Biochemist: Our target, a GNAT family acetyltransferase, has just one tryptophan, and it lies in a loop at the site this nanobody faces.

The target sequence is: MTKYTLRPLEAADQPKIAQLLTESWGSPRVVIGHGRVMDAAALPGLVASQDGEIVGLLTYYVDGKTAELVTLNAYVAEGGIGTAMLEAMKSIVKELGCERIILMTTNDNTDAIRFYQRRGFHMRELRAGAIEAARAMKPEIPLTGKHGIPIRDELEFELLL

The starting nanobody is: QVQLQESGGGLVQAGGSLRLSCAASGNIKKSNAMGWYRQAPGKERELVASIFGKTIKFYADSVKGRFTISRDNAKNTVYLQMNSLKPEDTAVYYCAASQSYGNVYIVGLEENYQYWGQGTQVTVSS

Co-folded model of the target and the binder:
Amino acid sequence: MTKYTLRPLEAADQPKIAQLLTESWGSPRVVIGHGRVMDAAALPGLVASQDGEIVGLLTYYVDGKTAELVTLNAYVAEGGIGTAMLEAMKSIVKELGCERIILMTTNDNTDAIRFYQRRGFHMRELRAGAIEAARAMKPEIPLTGKHGIPIRDELEFELLL
Amino acid sequence: QVQLQESGGGLVQAGGSLRLSCAASGNIKKSNAMGWYRQAPGKERELVASIFGKTIKFYADSVKGRFTISRDNAKNTVYLQMNSLKPEDTAVYYCAASQSYGNVYIVGLEENYQYWGQGTQVTVSS
């Protein structure tokens, strides 16, 4: 039984969302698919809410016919939150005229790689060493990530809508 | 190497309280999330409570209202305040920590926790 509801991000969420996104990204800003730096909390998105608490967060950016999934986090063990938010995003961006969703993750995040591929995303590009290069400008990026794997590479995935 | 050390377990009468502590040591950078799992004899290990950052907390239904997870200013130490303890809370309690960067983070999935303590026994007598 799901114990959460999904809703769009609202202005009142911004202080908490800014904290959550800074914890996820190490800074309040993100780089999106054109090399553009944006305030992570300014992006449109969805929250999953349970008992007045944010338990899931998705943010995205739309550029023409391409939507970029920027953040997808589930903060509780309740199954299906990530999938539910992704399905809701697909519906939203399809109605906006998008033809594809793209996303980036890092080589150490094998759980994300599995999660997205099981949901129809295909690996589009490997940018070997890109995270090592990015660390020169963003020293908050840790050297070692999930499963003890050095964080080195950026992977791009695509879902055609 | 990263080490997690639990403390505060023990024997307590039903209705009593215990406070568990877990500190991370070694070369870990600050964890995004920490949590407590427990395993009773003959049962699967289950999530009890987790915390992402400073503020996003989750509790299993069986402990909601009785247990409180918190994290101190160092952010690599987590506490579990356990009040109104019941015999069914008897278990080995494990501390777990996750370090992750970027897209897709799912707190509470056991596979997402890279670091685990050795466990501390909590026994609640009737």
């Amino acid at each position: 039984m799901t114990k959460y509801t999904l809703r769009p991000l609202e202005a009142a969420d911004q202080p908490k969302i800014a904290q959550l996104l800074t914890e996820s990204w190490g800074s309040p800003r993100v780089v999106i698919g054109h090399g553009r730096v944006m305030d992570a909390a300014a992006l449109p998105g969805l929250v999953a809410s349970q008992d007045g608490e944010i338990v899931g967060l998705l943010t995205y950016y739309v550029d023409g016919k391409t939507a970029e999934l920027v953040t997808l986090n589930a903060y509780v063990a309740e199954g299906g939150i990530g999938t539910a938010m992704l399905e809701a995003m697909k519906s939203i961006v399809k109605e906006l005229g998008c033809e594809r969703i793209i996303l980036m993750t890092t080589n150490d995040n094998t759980d994300a790689i599995r999660f997205y591929q099981r949901r129809g995303f295909h690996m589009r590009e490997l940018r070997a060493g890109a995270i090592e290069a990015a660390r020169a400008m963003k020293p908050e990026i840790p050297l070692t990530g999930k499963h003890g794997i050095p964080i080195r590479d950026e992977l791009e995935f695509e879902l055609l809508l | 190497q990263v080490q997690l050390q639990e403390s505060g377990g023990g024997l307590v009468q039903a209705g009593g309280s215990l406070r568990l502590s877990c500190a991370a040591s070694g070369n870990i950078k600050k964890s995004n999330a920490m949590g407590w799992y427990r395993q009773a004899p003959g049962k699967e290990r289950e999530l009890v409570a987790s915390i992402f950052g400073k503020t996003i907390k989750f509790y299993a239904d069986s402990v909601k209202g009785r247990f409180t997870i918190s994290r101190d200013n160092a952010k690599n130490t987590v506490y579990l305040q356990m009040n109104s303890l019941k015999p069914e809370d008897t278990a080995v309690y494990y501390c777990a920590a996750s370090q992750s960067y970027g897209n897709v983070y799912i707190v509470g999935l056991e596979e997402n926790y890279q670091y685990w303590g050795q466990g501390t026994q909590v026994t609640v007598s009737s």

Structural biologist: Everything said here about structures and binding is computed, not measured. Numbering runs sequentially along each chain. Initially, the binder's CDR3 loop pairs its backbone with the target strand at Leu72 and Ala74, while CDR2 covers target Leu20, Tyr75 and Val76.

Biochemist: Each trial mutates the best design so far. What happens in CDR2 with methionine in place of Phe52 and serine in place of Gly53?

Structural biologist: The modelled interaction gets weaker. Phe52 rests against target Leu20, Glu23 and Tyr75, while Gly53 only grazes Glu23. The variant has no reliable pose, so its contacts are unknown, and either mutation could be responsible.

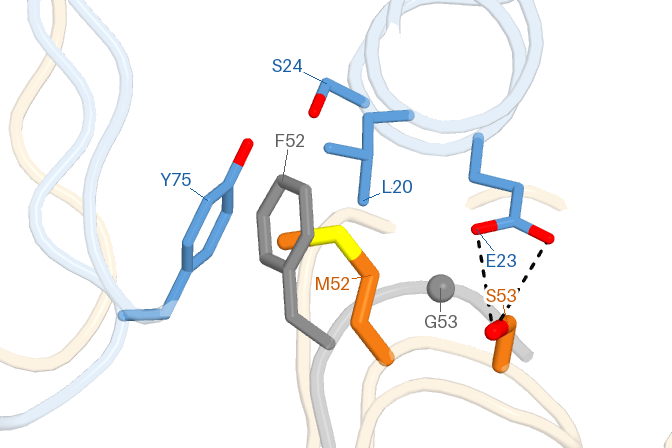
Methionine in place of Phe52 and serine in place of Gly53, old side chains gray and new orange, with target Leu20, Glu23 and Tyr75 in blue. In every panel, a dashed line is a polar contact in that particular model; the text goes by what most predictions agree on, which may be fewer bonds.

Biochemist: And asparagine in place of Phe52, glutamate in place of Thr55 and tryptophan in place of Ile56?

Structural biologist: Predicted binding weakens again. Phe52 and Ile56 share target Leu20 and Tyr75, and Thr55 brushes target Lys16 and Gln19. The variant cannot be placed confidently, but polar asparagine and bulky tryptophan may suit that hydrophobic patch poorly.

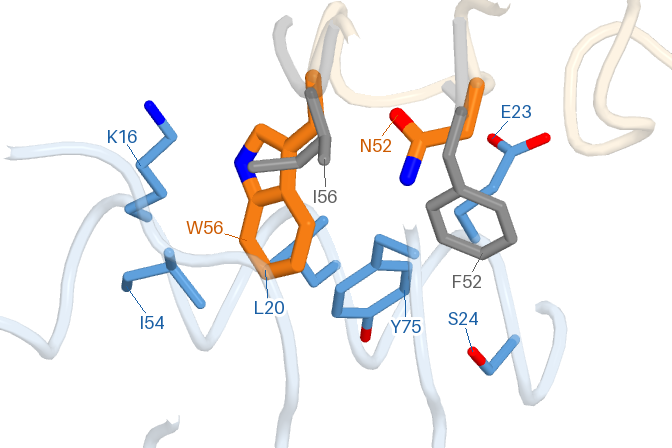
Tryptophan in place of Ile56 and asparagine in place of Phe52, laid onto the earlier pose, with target Leu20, Glu23 and Tyr75.

Biochemist: In CDR3, what about leucine in place of both Gly108 and Asn112?

Structural biologist: That weakens the modelled interaction. Gly108 skims target Ala77, and Asn112 hydrogen-bonds to target Lys146. Leucine's side chain cannot form hydrogen bonds, though with the new pose uncertain, the cause stays open.

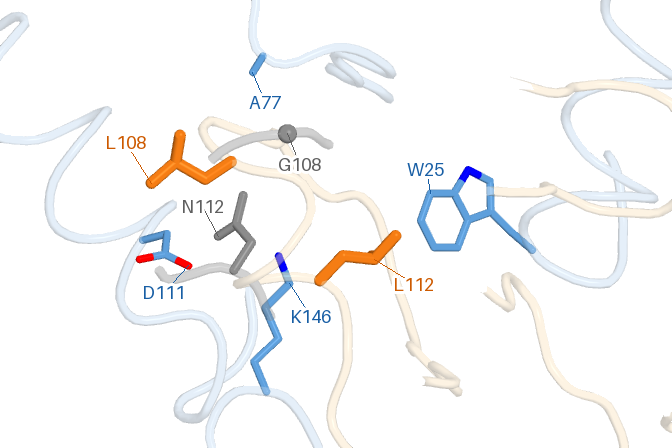
Leucine in place of Gly108 and Asn112, with target Ala77, Asp111 and Lys146.

Biochemist: Arginine in place of Gly102, with lysine in place of Asn112?

Structural biologist: Also weaker in the model. Gly102 makes a backbone hydrogen bond with target Ser24, where a long side chain might not fit, and the new lysine could repel target Lys146. No dependable pose emerges to check either idea.

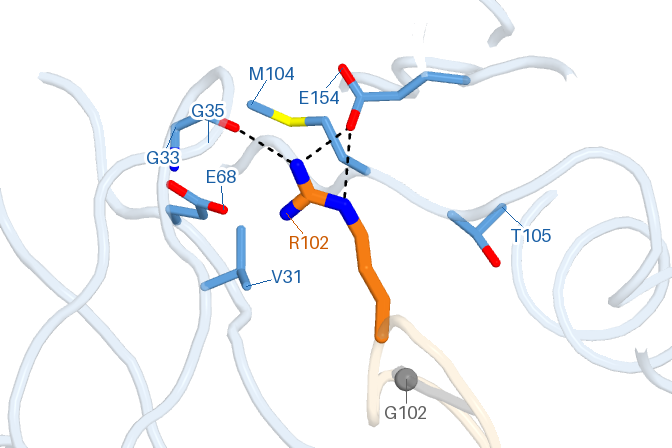
Arginine in place of Gly102, with target Glu68, Met104 and Glu154.

Biochemist: How about serine in place of Gly53, phenylalanine in place of Tyr101 and histidine in place of Gly102?

Structural biologist: The predicted interaction is weaker. Tyr101 lies against target Trp25, Ile141 and Pro142 and hydrogen-bonds to Lys138. Its hydroxyl disappears along with two flexible glycines, and the unresolved pose cannot separate their effects.

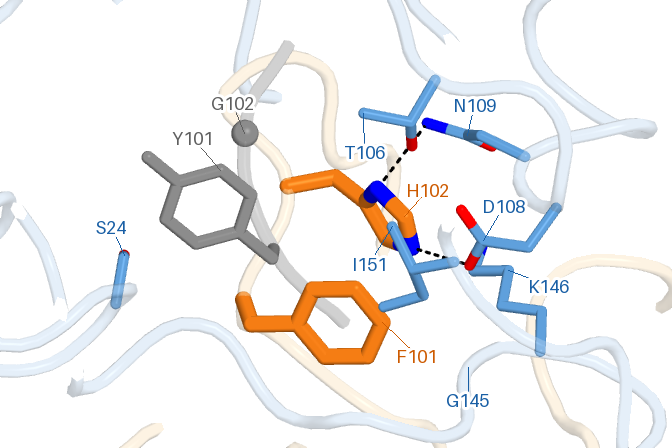
Phenylalanine in place of Tyr101 and histidine in place of Gly102, with target Ser24, Asp108 and Asn109.

Biochemist: Suppose phenylalanine in place of Tyr101 comes with histidine in place of Asn112.

Structural biologist: Modelled binding gets weaker. Both original residues hydrogen-bond to target lysines, Lys138 and Lys146 respectively. Disturbing those bonds might matter, but there is no trustworthy pose to show it. The starting design remains the best so far.

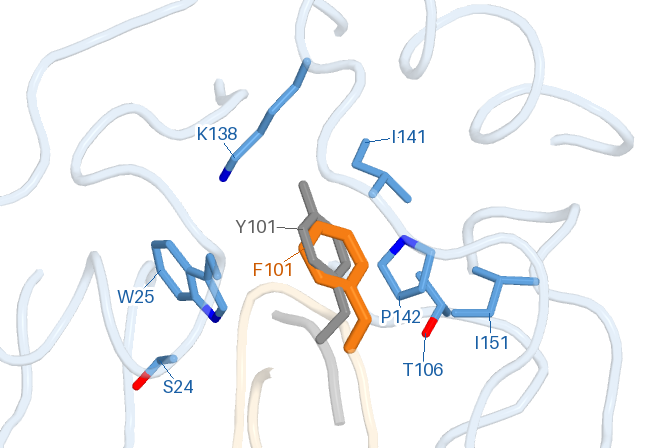
Phenylalanine in place of Tyr101, with target Trp25, Lys138, Ile141 and Pro142.

Biochemist: What about phenylalanine in place of Val104 and valine in place of Tyr105?

Structural biologist: The modelled interaction gets far stronger, and both mutations carry forward. Val104 touches target Ala112 and Tyr116; phenylalanine also reaches Leu72, Asp111 and Phe115, though a backbone bond to Asn109 goes. Binder Val105 keeps the backbone pairing with target Leu72 and Ala74, adding packing and a backbone hydrogen bond at Asn73. The ring plausibly fills a largely hydrophobic pocket while valine favors a strand shape, but their contributions are not separable.

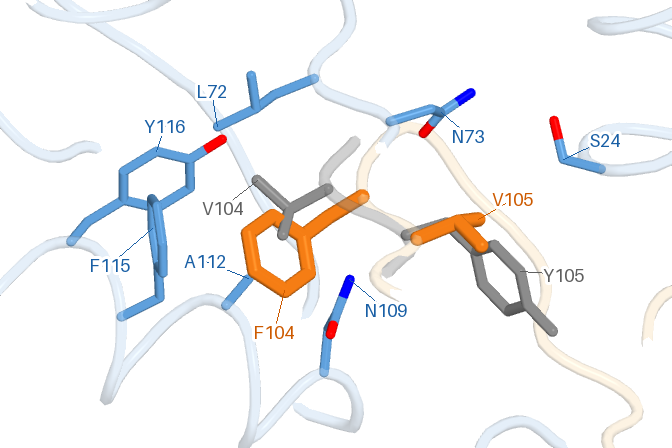
Phenylalanine in place of Val104 and valine in place of Tyr105, with target Leu72, Asn73, Phe115 and Tyr116.

Biochemist: On that design, arginine in place of Gln99 and serine in place of Asn103?

Structural biologist: Predicted binding weakens. Arginine reaches the backbone of target Thr144, whereas glutamine has no steady partner. Serine keeps contact with target Trp25 and Leu72 but loses asparagine's hydrogen bonds to the backbone of target Val70 and Met104, probably because it is too short.

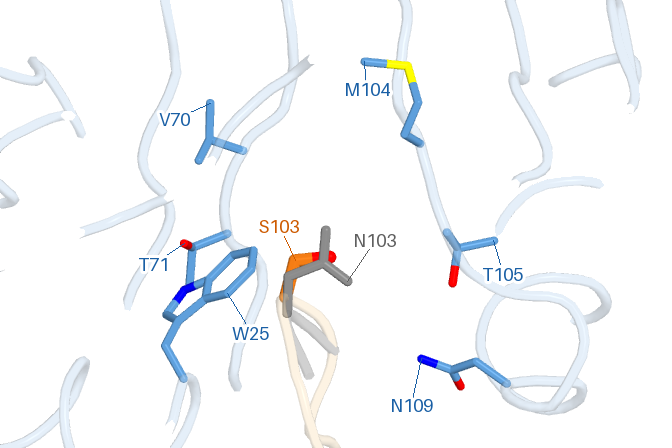
Serine in place of Asn103, with target Trp25, Val70 and Met104.

Biochemist: Serine in place of Thr55 and tryptophan in place of Tyr101?

Structural biologist: The modelled interaction is essentially unchanged, so neither is kept. Binder position 55 goes from marginal contact to nothing steady. Tryptophan retains target Trp25 and Pro142 but not Ile141, suggesting that one aromatic ring roughly substitutes for the other.

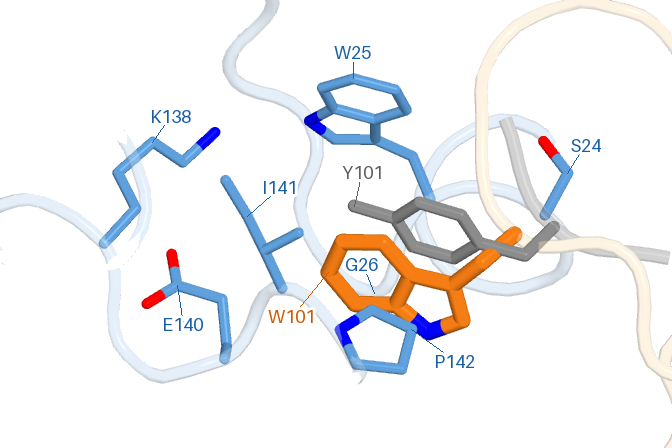
Tryptophan in place of Tyr101, with target Trp25, Ile141 and Pro142.

Biochemist: What follows from phenylalanine in place of Val105 and leucine in place of Val107?

Structural biologist: A far weaker modelled interaction. Both keep their backbone bonds to the target strand. Phenylalanine leans on target Tyr75 instead of Asn73, and leucine adds Ala77, while binder Gly102 loses its bond to target Ser24. These contacts hardly explain so large a drop; perhaps compact, beta-branched valines support the pairing better.

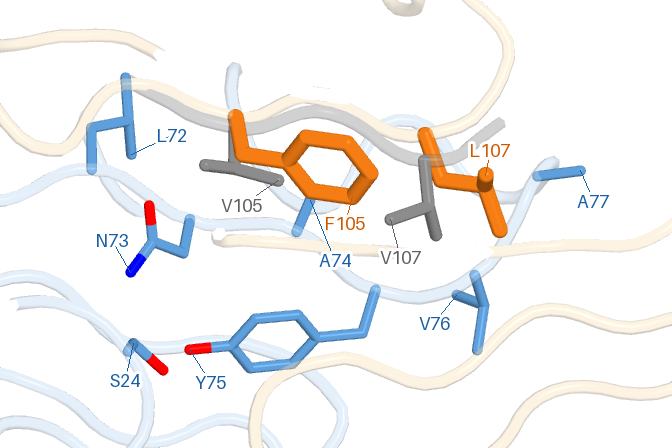
Phenylalanine in place of Val105 and leucine in place of Val107, with target Asn73, Ala74 and Tyr75.

Biochemist: And asparagine in place of Phe104, phenylalanine in place of Gly108 and asparagine in place of Glu111?

Structural biologist: Computed binding becomes much weaker. Position 104 gives up its pocket contacts for a backbone bond with target Val70, and binder Glu111's salt bridge to target Arg114 vanishes. The new phenylalanine meets target Ala77, but the pose shifts and binder Asn103 unpairs from target Leu72. Lost hydrophobic burial and lost charge pairing may both count.

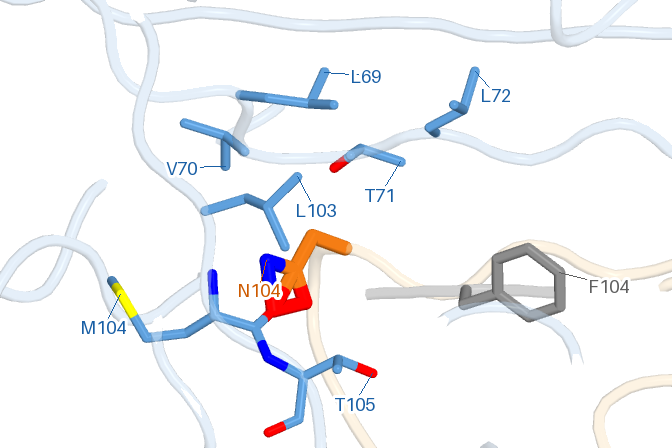
Asparagine in place of Phe104, the old binder laid onto the new pose, with target Val70, Thr71 and Leu72.

Biochemist: What about tyrosine in place of Phe58, tryptophan in place of Tyr101 and aspartate in place of Gln114?

Structural biologist: The modelled interaction strengthens, and all three are kept. In CDR2, tyrosine adds target Glu78 to Val76 and Ala77. Tryptophan keeps its predecessor's packing, adds target Ile151 and hydrogen-bonds to Trp25's backbone. Where glutamine has no steady contact, aspartate forms a salt bridge with target Lys146 and a hydrogen bond to His147's backbone. Tryptophan's earlier neutral trial hints that its companions matter, without isolating either.

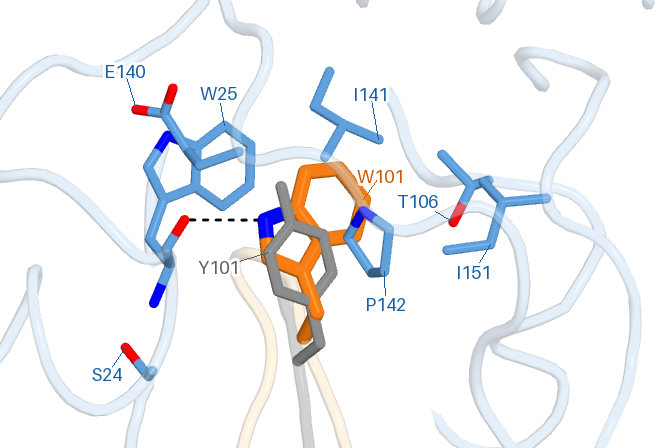
Tryptophan in place of Tyr101, with target Trp25, Ile141, Pro142 and Ile151.

Biochemist: From there, tyrosine in place of Phe52 and serine in place of Asn103?

Structural biologist: The interaction comes out weaker in the model. Tyrosine keeps phenylalanine's contacts with target Leu20, Glu23 and Tyr75. Serine again forfeits the bonds to target Val70 and Met104, making it the likelier cause, although binder Lys64 also approaches the like-charged target Lys3.

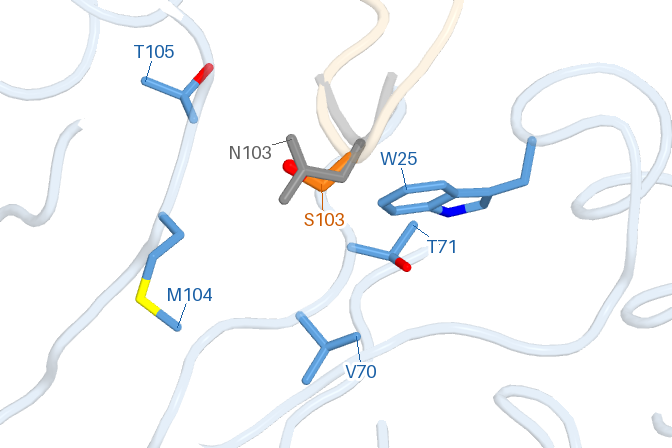
Serine in place of Asn103, with target Val70, Thr71 and Met104.

Biochemist: Asparagine in place of both Tyr58 and Gly102?

Structural biologist: Predicted binding gets far weaker. Position 58 loses target Glu78. Position 102 keeps its backbone bond with target Ser24 and gains a hydrogen bond to Asn109, while binder Trp101 trades its bond with target Trp25 for one with Ser24. Losing the ring's broad surface may outweigh any gain.

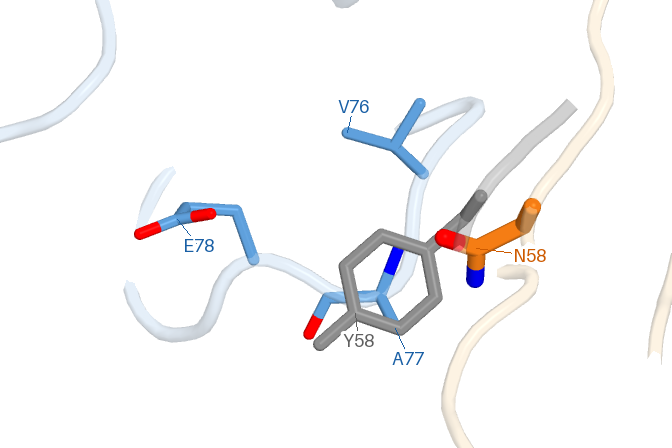
Asparagine in place of Tyr58, with target Val76, Ala77 and Glu78.

Biochemist: What if asparagine in place of Tyr58 accompanies tyrosine in place of Asn32, in CDR1?

Structural biologist: Again the modelled interaction is much weaker. Position 58 holds only target Val76, and position 32 slips from packing against target Glu23 to grazing it. Two large losses sharing one mutation suggest that the ring at 58 matters, though neither tests it alone.

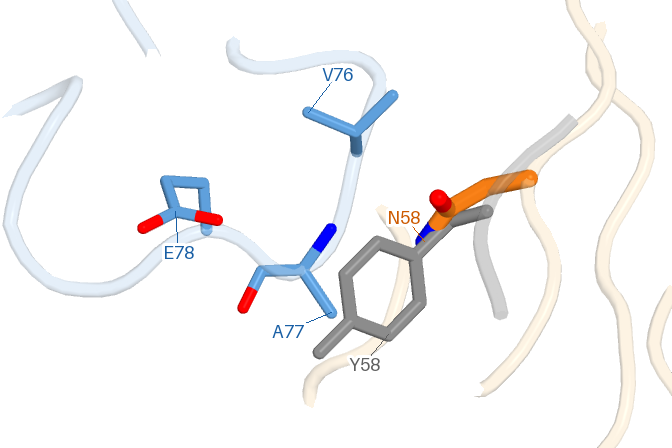
Asparagine in place of Tyr58, alongside target Val76, Ala77 and Glu78.

Biochemist: How about arginine in place of Gln99 and tyrosine in place of Asn112?

Structural biologist: Modelled binding gets stronger, making this the best design so far. Unlike the unengaged glutamine, long arginine lies against target Gly145 and donates a hydrogen bond to its backbone. Tyrosine preserves the backbone bond to target Lys146. Elsewhere, contacts with target Thr71 and Val76 appear while some with Ser24 and Trp25 go. Arginine may add an anchor, but it also appears in an earlier losing trial, so credit stays with the pair.

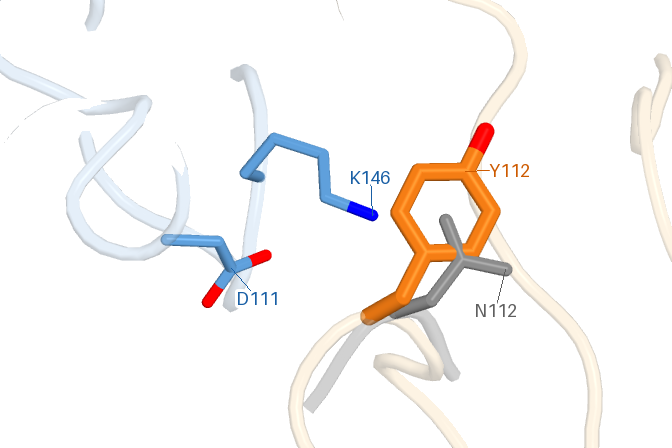
Tyrosine in place of Asn112, with target Asp111 and Lys146.

Biochemist: On this background, what of tyrosine in place of Phe52 and serine in place of Asn103?

Structural biologist: They weaken the predicted interaction. Tyrosine retains only target Tyr75, losing Leu20, Glu23 and Ser24. Serine stays paired with target Leu72 and touches Trp25, but loses Val70 and Thr71. Every trial with this serine loses the Val70 hydrogen bond and fares worse, which suggests asparagine's reach matters.

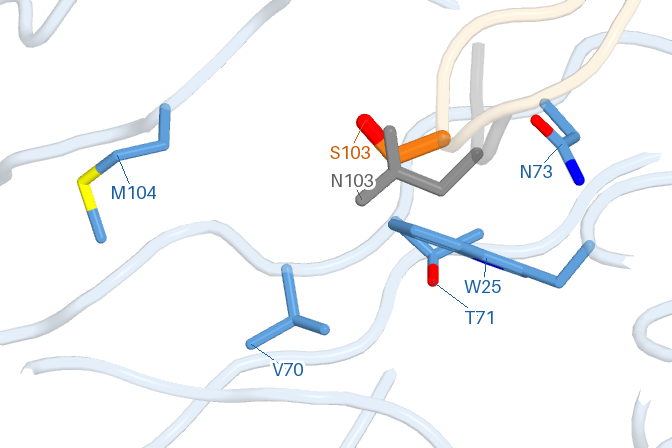
Serine in place of Asn103, with target Trp25, Val70 and Thr71.

Biochemist: Which design is best overall?

Structural biologist: The one carrying Tyr58, Arg99, Trp101, Phe104, Val105, Tyr112 and Asp114. Its modelled interaction is far stronger than the starting design's, and its interface is confidently predicted.

Its sequence is: QVQLQESGGGLVQAGGSLRLSCAASGNIKKSNAMGWYRQAPGKERELVASIFGKTIKYYADSVKGRFTISRDNAKNTVYLQMNSLKPEDTAVYYCAASRSWGNFVIVGLEEYYDYWGQGTQVTVSS

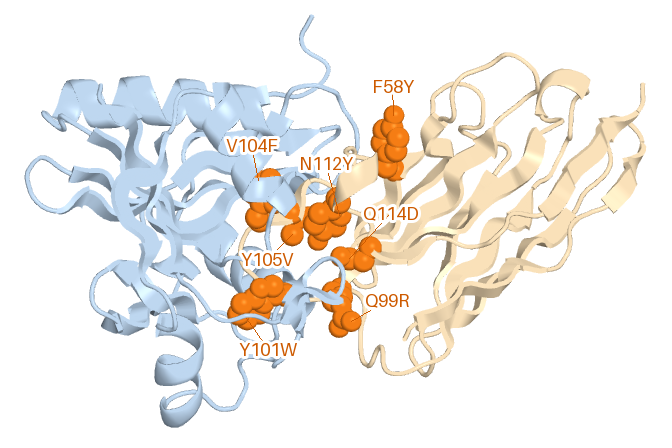
The whole final complex, target pale blue and binder pale orange, with side chains that differ from the start as orange spheres.

Biochemist: So what does this target want from a binder?

Structural biologist: The predictions favor a CDR3 that pairs with the target strand from Leu72 to Ala74. That means compact valines at binder positions 105 and 107, asparagine at 103 reaching target Val70's backbone, and phenylalanine at 104 against target Ala112, Phe115 and Tyr116.

Around that core, they favor binder Phe52 and Ile56 over target Leu20 and Tyr75, an aromatic ring at 58 along target Val76 to Glu78, and another at 101 by target Ile141 and Pro142. Binder Glu111 and Asp114 complement target Arg114 and Lys146, while binder Arg99 and Tyr112 engage target Gly145 and Lys146.

They disfavor small polar replacements at binder positions 58 and 104, serine at 103, larger residues at 105 and 107 together, and replacing Phe52 or the glycines at 53, 102 and 108. Because the mutations come in groups, each single-position preference remains an inference.